# Mutational analysis of a helical minibinder against a RinA-family activator

## The starting complex

The target was a phage transcriptional activator of the RinA family from Trichococcus, possibly a single domain of it. All structures and effects on binding described here were computed, and none was measured.

Target sequence: MKNYTRDYLKGVLREYPSLEKEIHKRRESILNPDSMRVDENTGGIRGSEVGRPTEAVAVKIMDDEGINNLLMHKNAIEITLSQFNKDVQNVVKLRYFEQLCQADVSEQLGLTVAAIRVSENAFLNRLARKLKLMG

Starting design: HNPNGKSPAELERERKMREYKRLEREIVERELAKAKARSPSGKLTLDQISDIVIDAAYRALAAVN

A model of the two together, with the target as the first chain:
């Protein structure tokens, strides 16, 4: 695996704890656009075309590339976690979600740094495959 | 060797993305209809719609992965 791909995947993992919050933020931006909202200047009688808000809102969220990307990252991480045992899951949680260094994870989990490195590499390789949607 | 400019991996990813979006739309349409039928007013809040769409995306992604 190339170094820049590995660094990218580590970044994706470090952002995992905030992904749900970021999805919510982007959803709120779509639902309440600051400059595109129907202005209170009351210029449009047609501005109350709320007769189809359900489908229009759903389409806006489904088509948002930012939300789609965040959902794909979240899904890939969660599926990849489920494919490993608890030791690997705990290594990933402490190393990336809590951002502890390998020495601290070694002490906390009772694993050697070499075992931690093997676990991280195996996880990153599987995550790369999931993000390519290869199954 | 792929002479048409796209690798087999790229073609499979594009196929999976098309299937994901197709499934998401099907689930959204079905779940919105069900939620409207349960609503006394026939209307849904923005939060209800958004939750349905995001849950549908999770379900569709799981189905193609």
């Amino acid at each position: 695996m190339k170094n820049y791909t590995r660094d990218y995947l580590k970044g994706v993992l470090r952002e995992y704890p905030s992904l749900e919050k970021e999805i919510h933020k982007r959803r709120e931006s779509i639902l309440n656009p600051d400059s595109m909202r129907v202005d209170e200047n009351t210029g449009g009688i047609r501005g109350s075309e709320v007769g189809r808000p359900t489908e229009a809102v759903a389409v806006k969220i489904m088509d948002d590339e930012g939300i789609n990307n965040l959902l794909m990252h979240k899904n890939a991480i969660e599926i990849t976690l489920s494919q490993f045992n608890k030791d690997v899951q705990n290594v990933v949680k402490l190393r990336y979600f809590e951002q502890l260094c390998q020495a601290d994870v070694s002490e906390q989990l009772g694993l050697t740094v070499a075992a931690i490195r093997v676990s991280e590499n195996a996880f990153l390789n599987r995550l790369a495959r999931k993000l390519k949607l290869m199954g | 060797h792929n002479p048409n400019g796209k690798s087999p991996a790229e073609l499979e990813r594009e196929r999976k993305m098309r299937e994901y979006k197709r499934l998401e739309r099907e689930i959204v349409e079905r779940e919105l209809a069900k939620a409207k039928a349960r609503s006394p007013s026939g209307k849904l809040t923005l939060d209800q719609i958004s939750d349905i769409v995001i849950d549908a995306a999770y379900r569709a992604l799981a189905a193609v992965n």

The 65-residue binder met the target with two helices. On helix 1, M17 lay against target M72, E24 and V28 against target M62, and L32 against target T54. Binder Y20 and K21 hydrogen-bonded to target N68, with K21 also reaching the backbone of target M62, while binder K36 formed a salt bridge with target E55.

On helix 2, L46, I49 and V53 covered a largely nonpolar surface formed by target L31, T54, V57, A58, I61 and M62. Binder S50 and D51 made polar contacts with target R27. Toward the binder's C terminus, Y58, L61 and N65 followed the target helix bearing L71, M72 and N75.

Each mutant was built on the running best and compared with it. All mutations refer to the binder.

## The central surface and its edges

Y20R/E24Y/S50I was predicted to be a major setback. Binder Y20 had hydrogen-bonded to target N68, E24 had rested on target M62, and S50 had hydrogen-bonded to target R27. Isoleucine cannot make that last bond, but the mutant could not be placed reliably on the target, so the loss could not be traced to any one mutation.

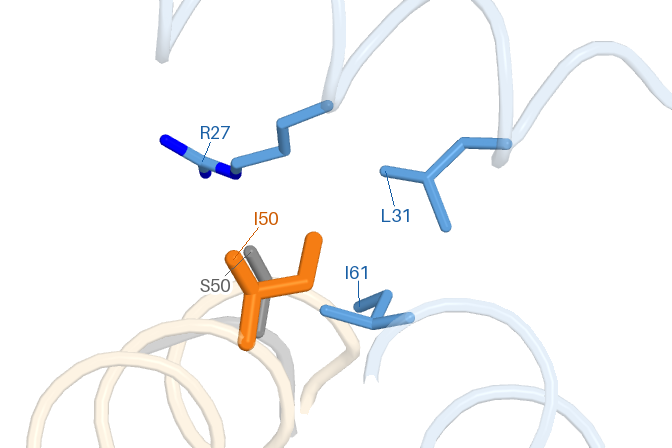
S50I near target R27, L31 and I61, with the old side chain in gray, the new one in orange and target residues in blue. Each close-up shows one of several predicted models, with close polar atoms joined by dashes; the discussion ignores those that don't recur across predictions.

E29F/L46D strengthened predicted binding, and the mutant became the running best. On helix 1, E29 had made no lasting contact, whereas F29 lay against target E55 and M62. The ring plausibly added nonpolar contact while removing a negative charge near target E55. Early in helix 2, D46 kept the leucine's contact with target L31 but lost that with V57. The two contributions were not separated.

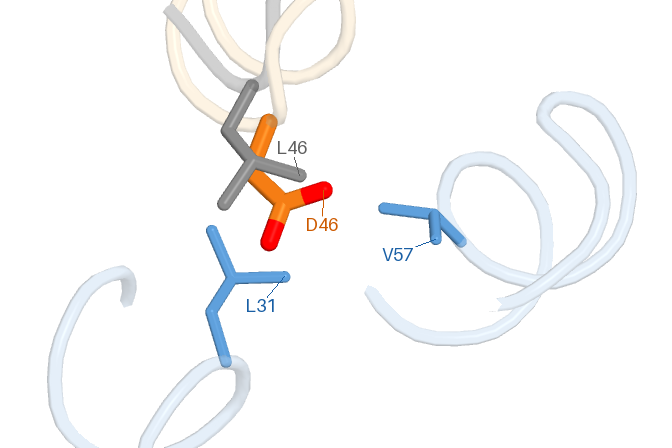
L46D beside target L31 and V57.

If tested, L32M/K36N/N65D would be expected to fall far behind the running best. Late in helix 1, M32 touched target E55 as well as T54, but the shorter N36 lost the lysine's contact with T54 and its salt bridge to E55. At the binder's C terminus, D65 paired with target K130, giving up a hydrogen bond to target N75 and packing against I79 and M134. The new salt bridge apparently did not offset the losses.

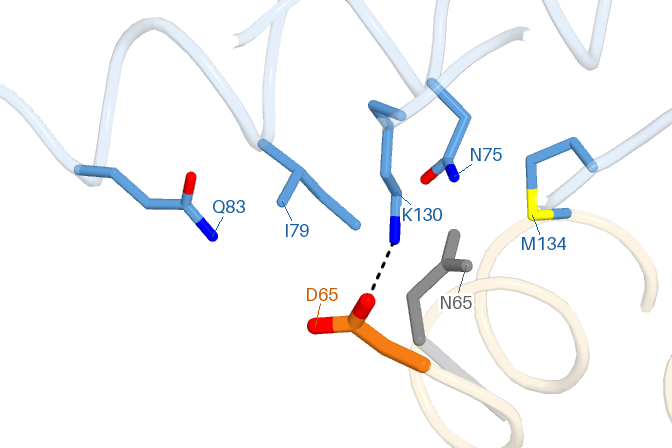
N65D among target N75, I79, K130 and M134.

## Contacts around target M62, M72 and A58

The computed verdict on Y20H/L61R was a large loss of affinity. Binder Y20 had only grazed target N68 in the running best, while L61 had nestled against target L71, M72 and N75. No dependable bound arrangement emerged. Placing a charged arginine on that largely nonpolar patch was a plausible cause, although the histidine may have contributed.

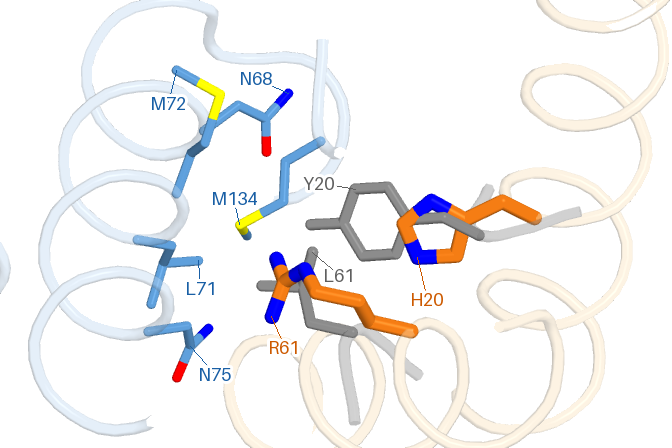
L61R and Y20H with target N68, L71, M72 and N75.

With I49V, predicted binding stayed put, and the running best was retained. Valine is one carbon smaller than isoleucine but still reached target T54, V57 and A58 from helix 2, suggesting that the extra carbon added little.

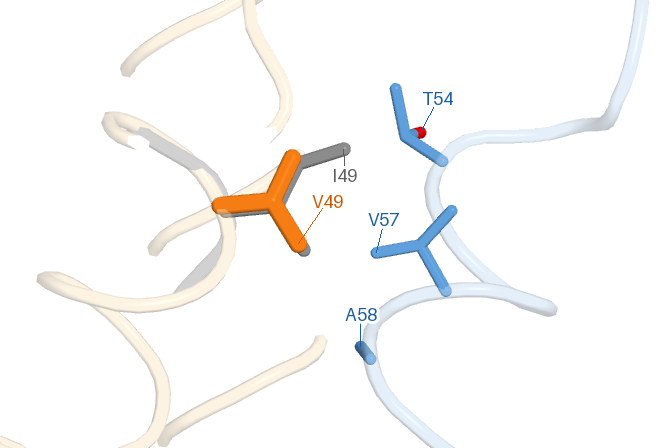
I49V against target T54, V57 and A58.

E24Y/L61N was likely a severe setback for binding, according to the modelling. It enlarged the binder residue lying on target M62 and put a polar amide where leucine had met target L71, M72 and N75. The mutant's position on the target was uncertain. As with L61R, the result was consistent with a need for a nonpolar side chain at binder position 61, though neither mutation was tried alone.

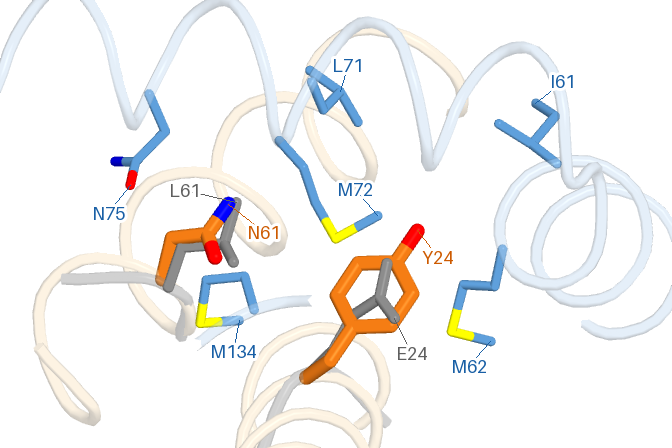
L61N and E24Y, overlaid on the earlier design's pose, near target M62, L71, M72 and N75.

R25E/F29S sharply weakened modelled binding. On helix 1, R25 had only brushed target V59 and M62, whereas F29 had covered target E55 and M62. No reliable complex was obtained. Losing the ring and adding an acid to a helix facing target E55 could both have hurt.

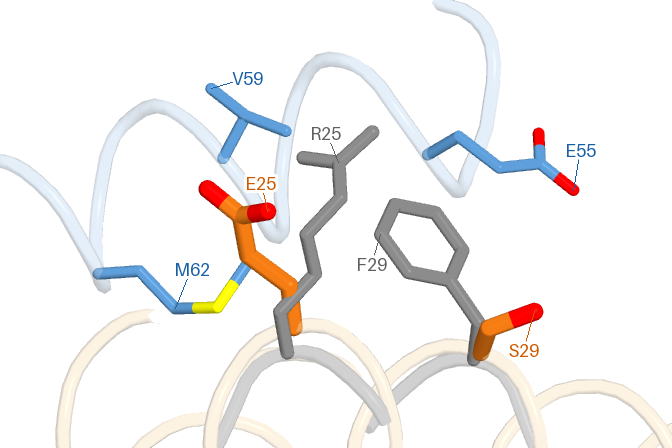
F29S and R25E, overlaid on the earlier design's pose, beside target E55, V59 and M62.

## The R27 region and helix 1

In a test, K36E/S50F should come out ahead, the prediction indicated, and it became the running best. Binder S50 had contacted only target R27. F50 lost the serine's hydrogen bond but spread across target I23, R27, I61 and I67, a largely hydrophobic site well suited to an aromatic ring. Nearby, binder D47 gained a salt bridge to target R27 and no longer sat close to the like-charged target E28. E36 traded the lysine's salt bridge with target E55 for a hydrogen bond to target T54. The ring offered the more obvious explanation, but its effect was not isolated.

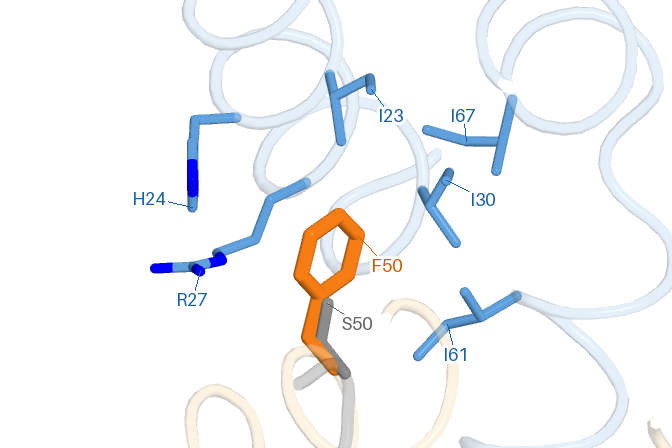
S50F among target I23, R27, I61 and I67.

The computed read on K21L/D47N was a drop in affinity. Binder K21 had donated hydrogen bonds to target N68 and the M62 backbone. Leucine cannot do so with its side chain, and it found no stable contact. Binder N47 still touched and hydrogen-bonded to target R27, but the neutral amide could not keep the salt bridge. Either loss could have accounted for the decline.

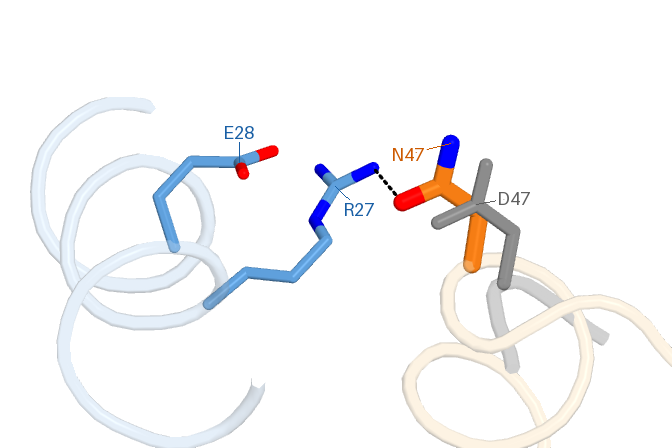
D47N beside target R27 and E28.

Predicted binding held steady with K16A, which was not adopted. The helix 1 lysine had only skimmed target L133, and alanine made similarly faint contact with target K132, as might be expected at the rim of an interface.

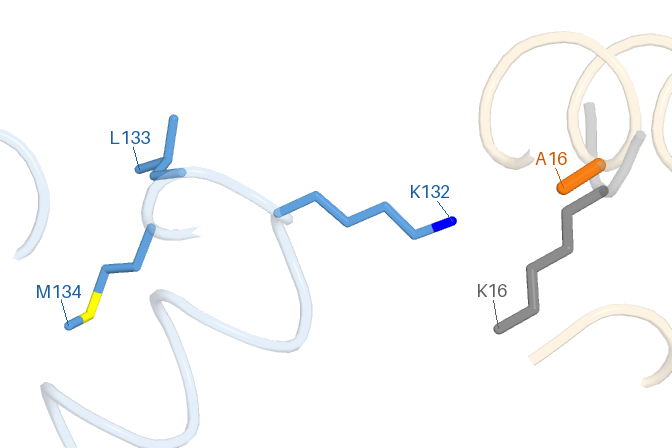
K16A near target K132, L133 and M134.

M17L/F50M/N65S was predicted to be a setback. Binder L17 contacted target M134 where the methionine had met M72, and S65 preserved the hydrogen bond to target N75. Binder M50 retained target R27 and I61 but no longer reached I23 or I67. The slimmer side chain may have filled this site less well, though the other mutations could have shared the blame.

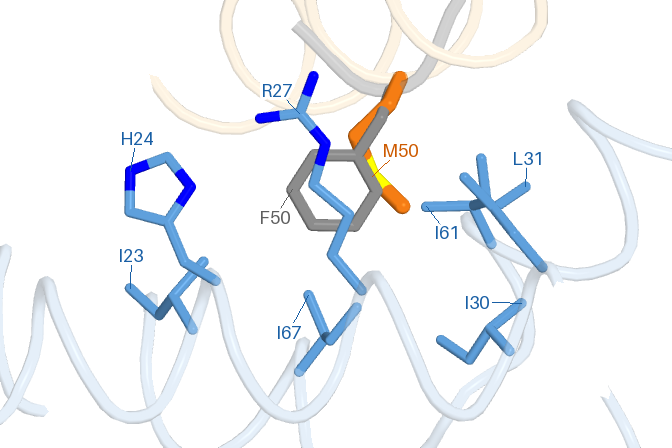
F50M among target I23, R27, I61 and I67.

E24R/R25Q left computed binding essentially as it was and was not kept. Binder R24 stayed against target M62 and formed hydrogen bonds to its backbone and to target N68, while binder K21 lost those same bonds. Binder Q25 settled onto target M62 as F29 left it, and binder Y20 picked up target M72. The contacts seemed to have changed hands with little net effect.

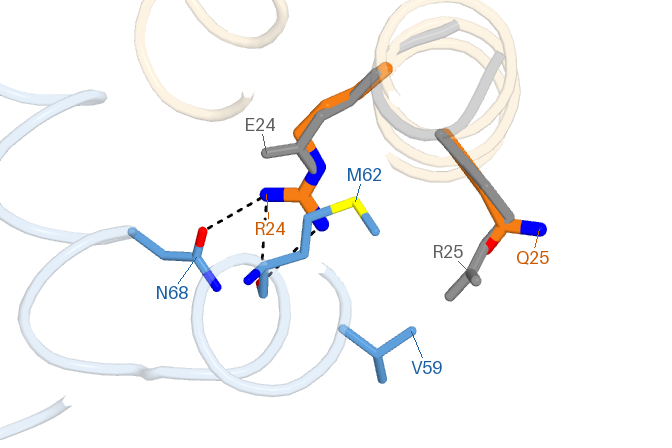
E24R and R25Q beside target V59, M62 and N68.

E24Y/L44Y would be expected to trail the running best in a test. Binder Y24 still lay on target M62, but K21 lost its hydrogen bonds to target N68 and the M62 backbone, and the tyrosine, unlike R24, did not replace them. In the binder's connecting loop, L44 had grazed target T54, whereas Y44 made no persistent contact. Binder E36 also lost its bond to T54. These losses may have outweighed a new contact between binder R13 and target K132.

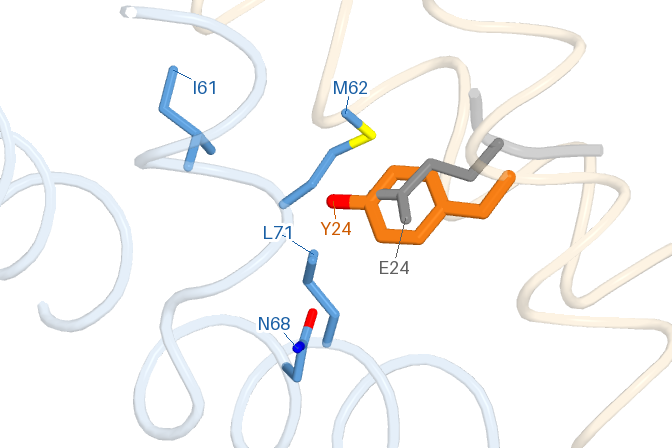
E24Y near target I61, M62, N68 and L71.

## The middle of helix 2 and neighboring contacts

For F50W/I54L, the prediction was no real difference in affinity, and the running best stood. Binder W50 kept the phenylalanine's partners and added target L31, while L54 met target L71 just as isoleucine had. Binder R13 reached target K132, but D51 lost its salt bridge to target R27 and Y58 its packing against target K74. The site appeared to accept a larger ring without a net benefit.

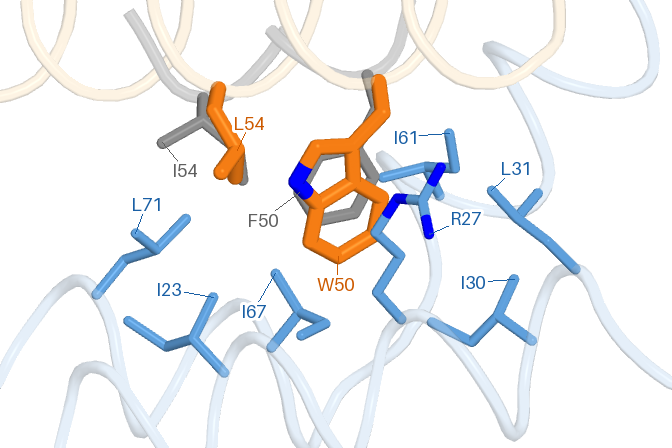
F50W and I54L with target I23, R27, L31, I61, I67 and L71.

Modelled binding went up with I54S, which became the running best. Binder I54 had pressed against target L71, whereas serine made only glancing contact with L71 and N75. Binder Y58 shifted from target L71 and K74 to N75 and I79, and binder Y20 gained target M72, although K21 lost its bond to target N68. This single mutation thus helped despite reducing local contact, perhaps because a smaller side chain let the helices settle differently.

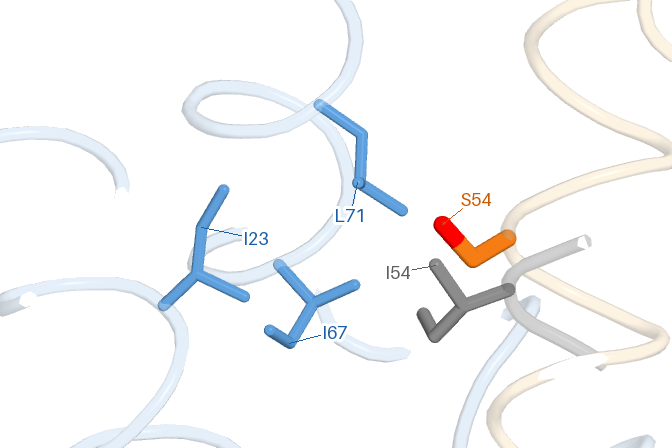
I54S near target I23, I67 and L71.

D46L/F50S, which restored two starting residues, weakened predicted binding. Binder L46 touched target L31 as the aspartate had. Binder S50 kept only target R27, leaving I23, I61 and I67 without the ring. New contacts from binder F29 to target V59, and a hydrogen bond from binder S54 to target R27, evidently did not compensate. Together with the F50M-containing mutant, this pointed toward an aromatic residue at binder position 50.

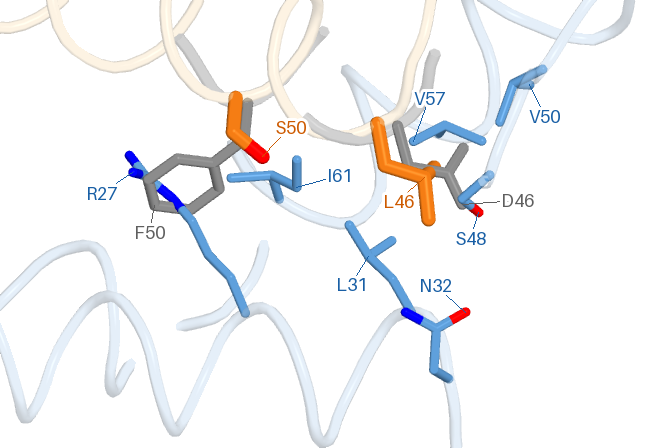
F50S and D46L with target R27, L31, V57 and I61.

K16A/R25V/I49V was predicted to come out ahead if tested, and it became the running best. Binder A16 lay against target K132 where the lysine had met L133, and V49 kept target V57 and A58 but lost T54. Binder V25 sat against target M62, which the arginine had only brushed. Since K16A and I49V had each been neutral in earlier designs, nonpolar contact from V25 was a reasonable explanation, though R25V was never tried alone.

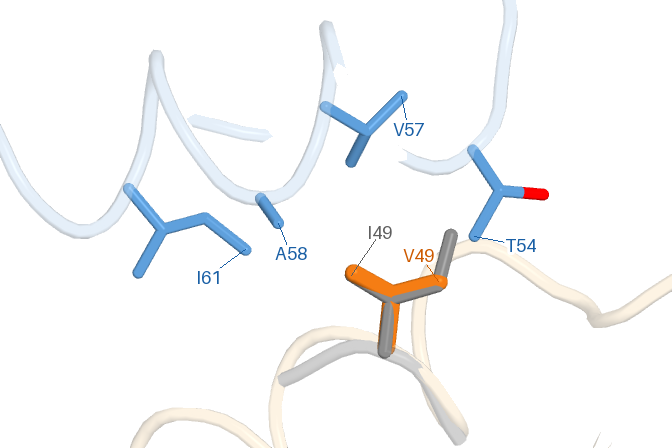
I49V beside target T54, V57, A58 and I61.

## The resulting design

The best design overall carried K16A/R25V/E29F/K36E/L46D/I49V/S50F/I54S. It was predicted to bind far better than the starting design, with a confidently modelled interface.

Final design: HNPNGKSPAELERERAMREYKRLEVEIVFRELAKAEARSPSGKLTDDQVFDIVSDAAYRALAAVN

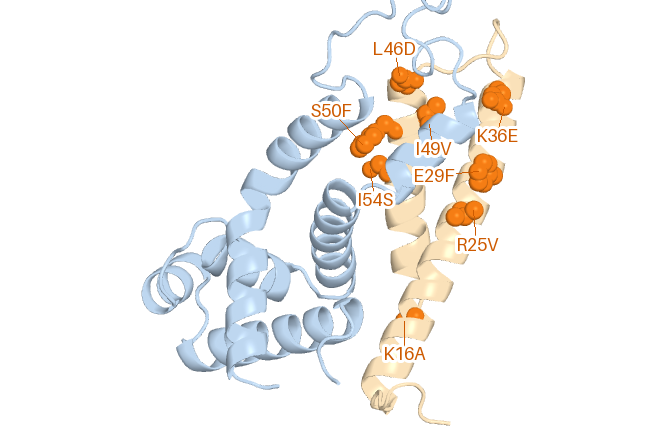
The final complex, with the target in pale blue, the binder in pale orange and side chains that differ from the start as orange spheres.

## What the target wants from a binder

The predictions favored broad, mostly nonpolar coverage of target M62, supplied by binder V25, V28, F29 and V53 together with E24. They also favored an aromatic ring at binder position 50, against target I23, R27, I61 and I67, where tryptophan appeared to serve about as well as phenylalanine. Valine sufficed at binder position 49, over target V57 and A58. Binder L61 and Y58 covered the stretch from target M72 to I79, and a small serine at binder position 54 was preferred to isoleucine.

Polar contacts bordered these surfaces. The favored designs placed acidic binder D47 and D51 next to target R27 and offered a hydrogen-bond donor, binder K21, to the backbone of target M62. The salt bridge to target E55 appeared dispensable.

The predictions disfavored mutants with a polar or charged residue at binder position 61, tyrosine at 24, serine at 29, or loss of the ring at 50. Each of these came with other mutations, so they are cautions rather than isolated effects.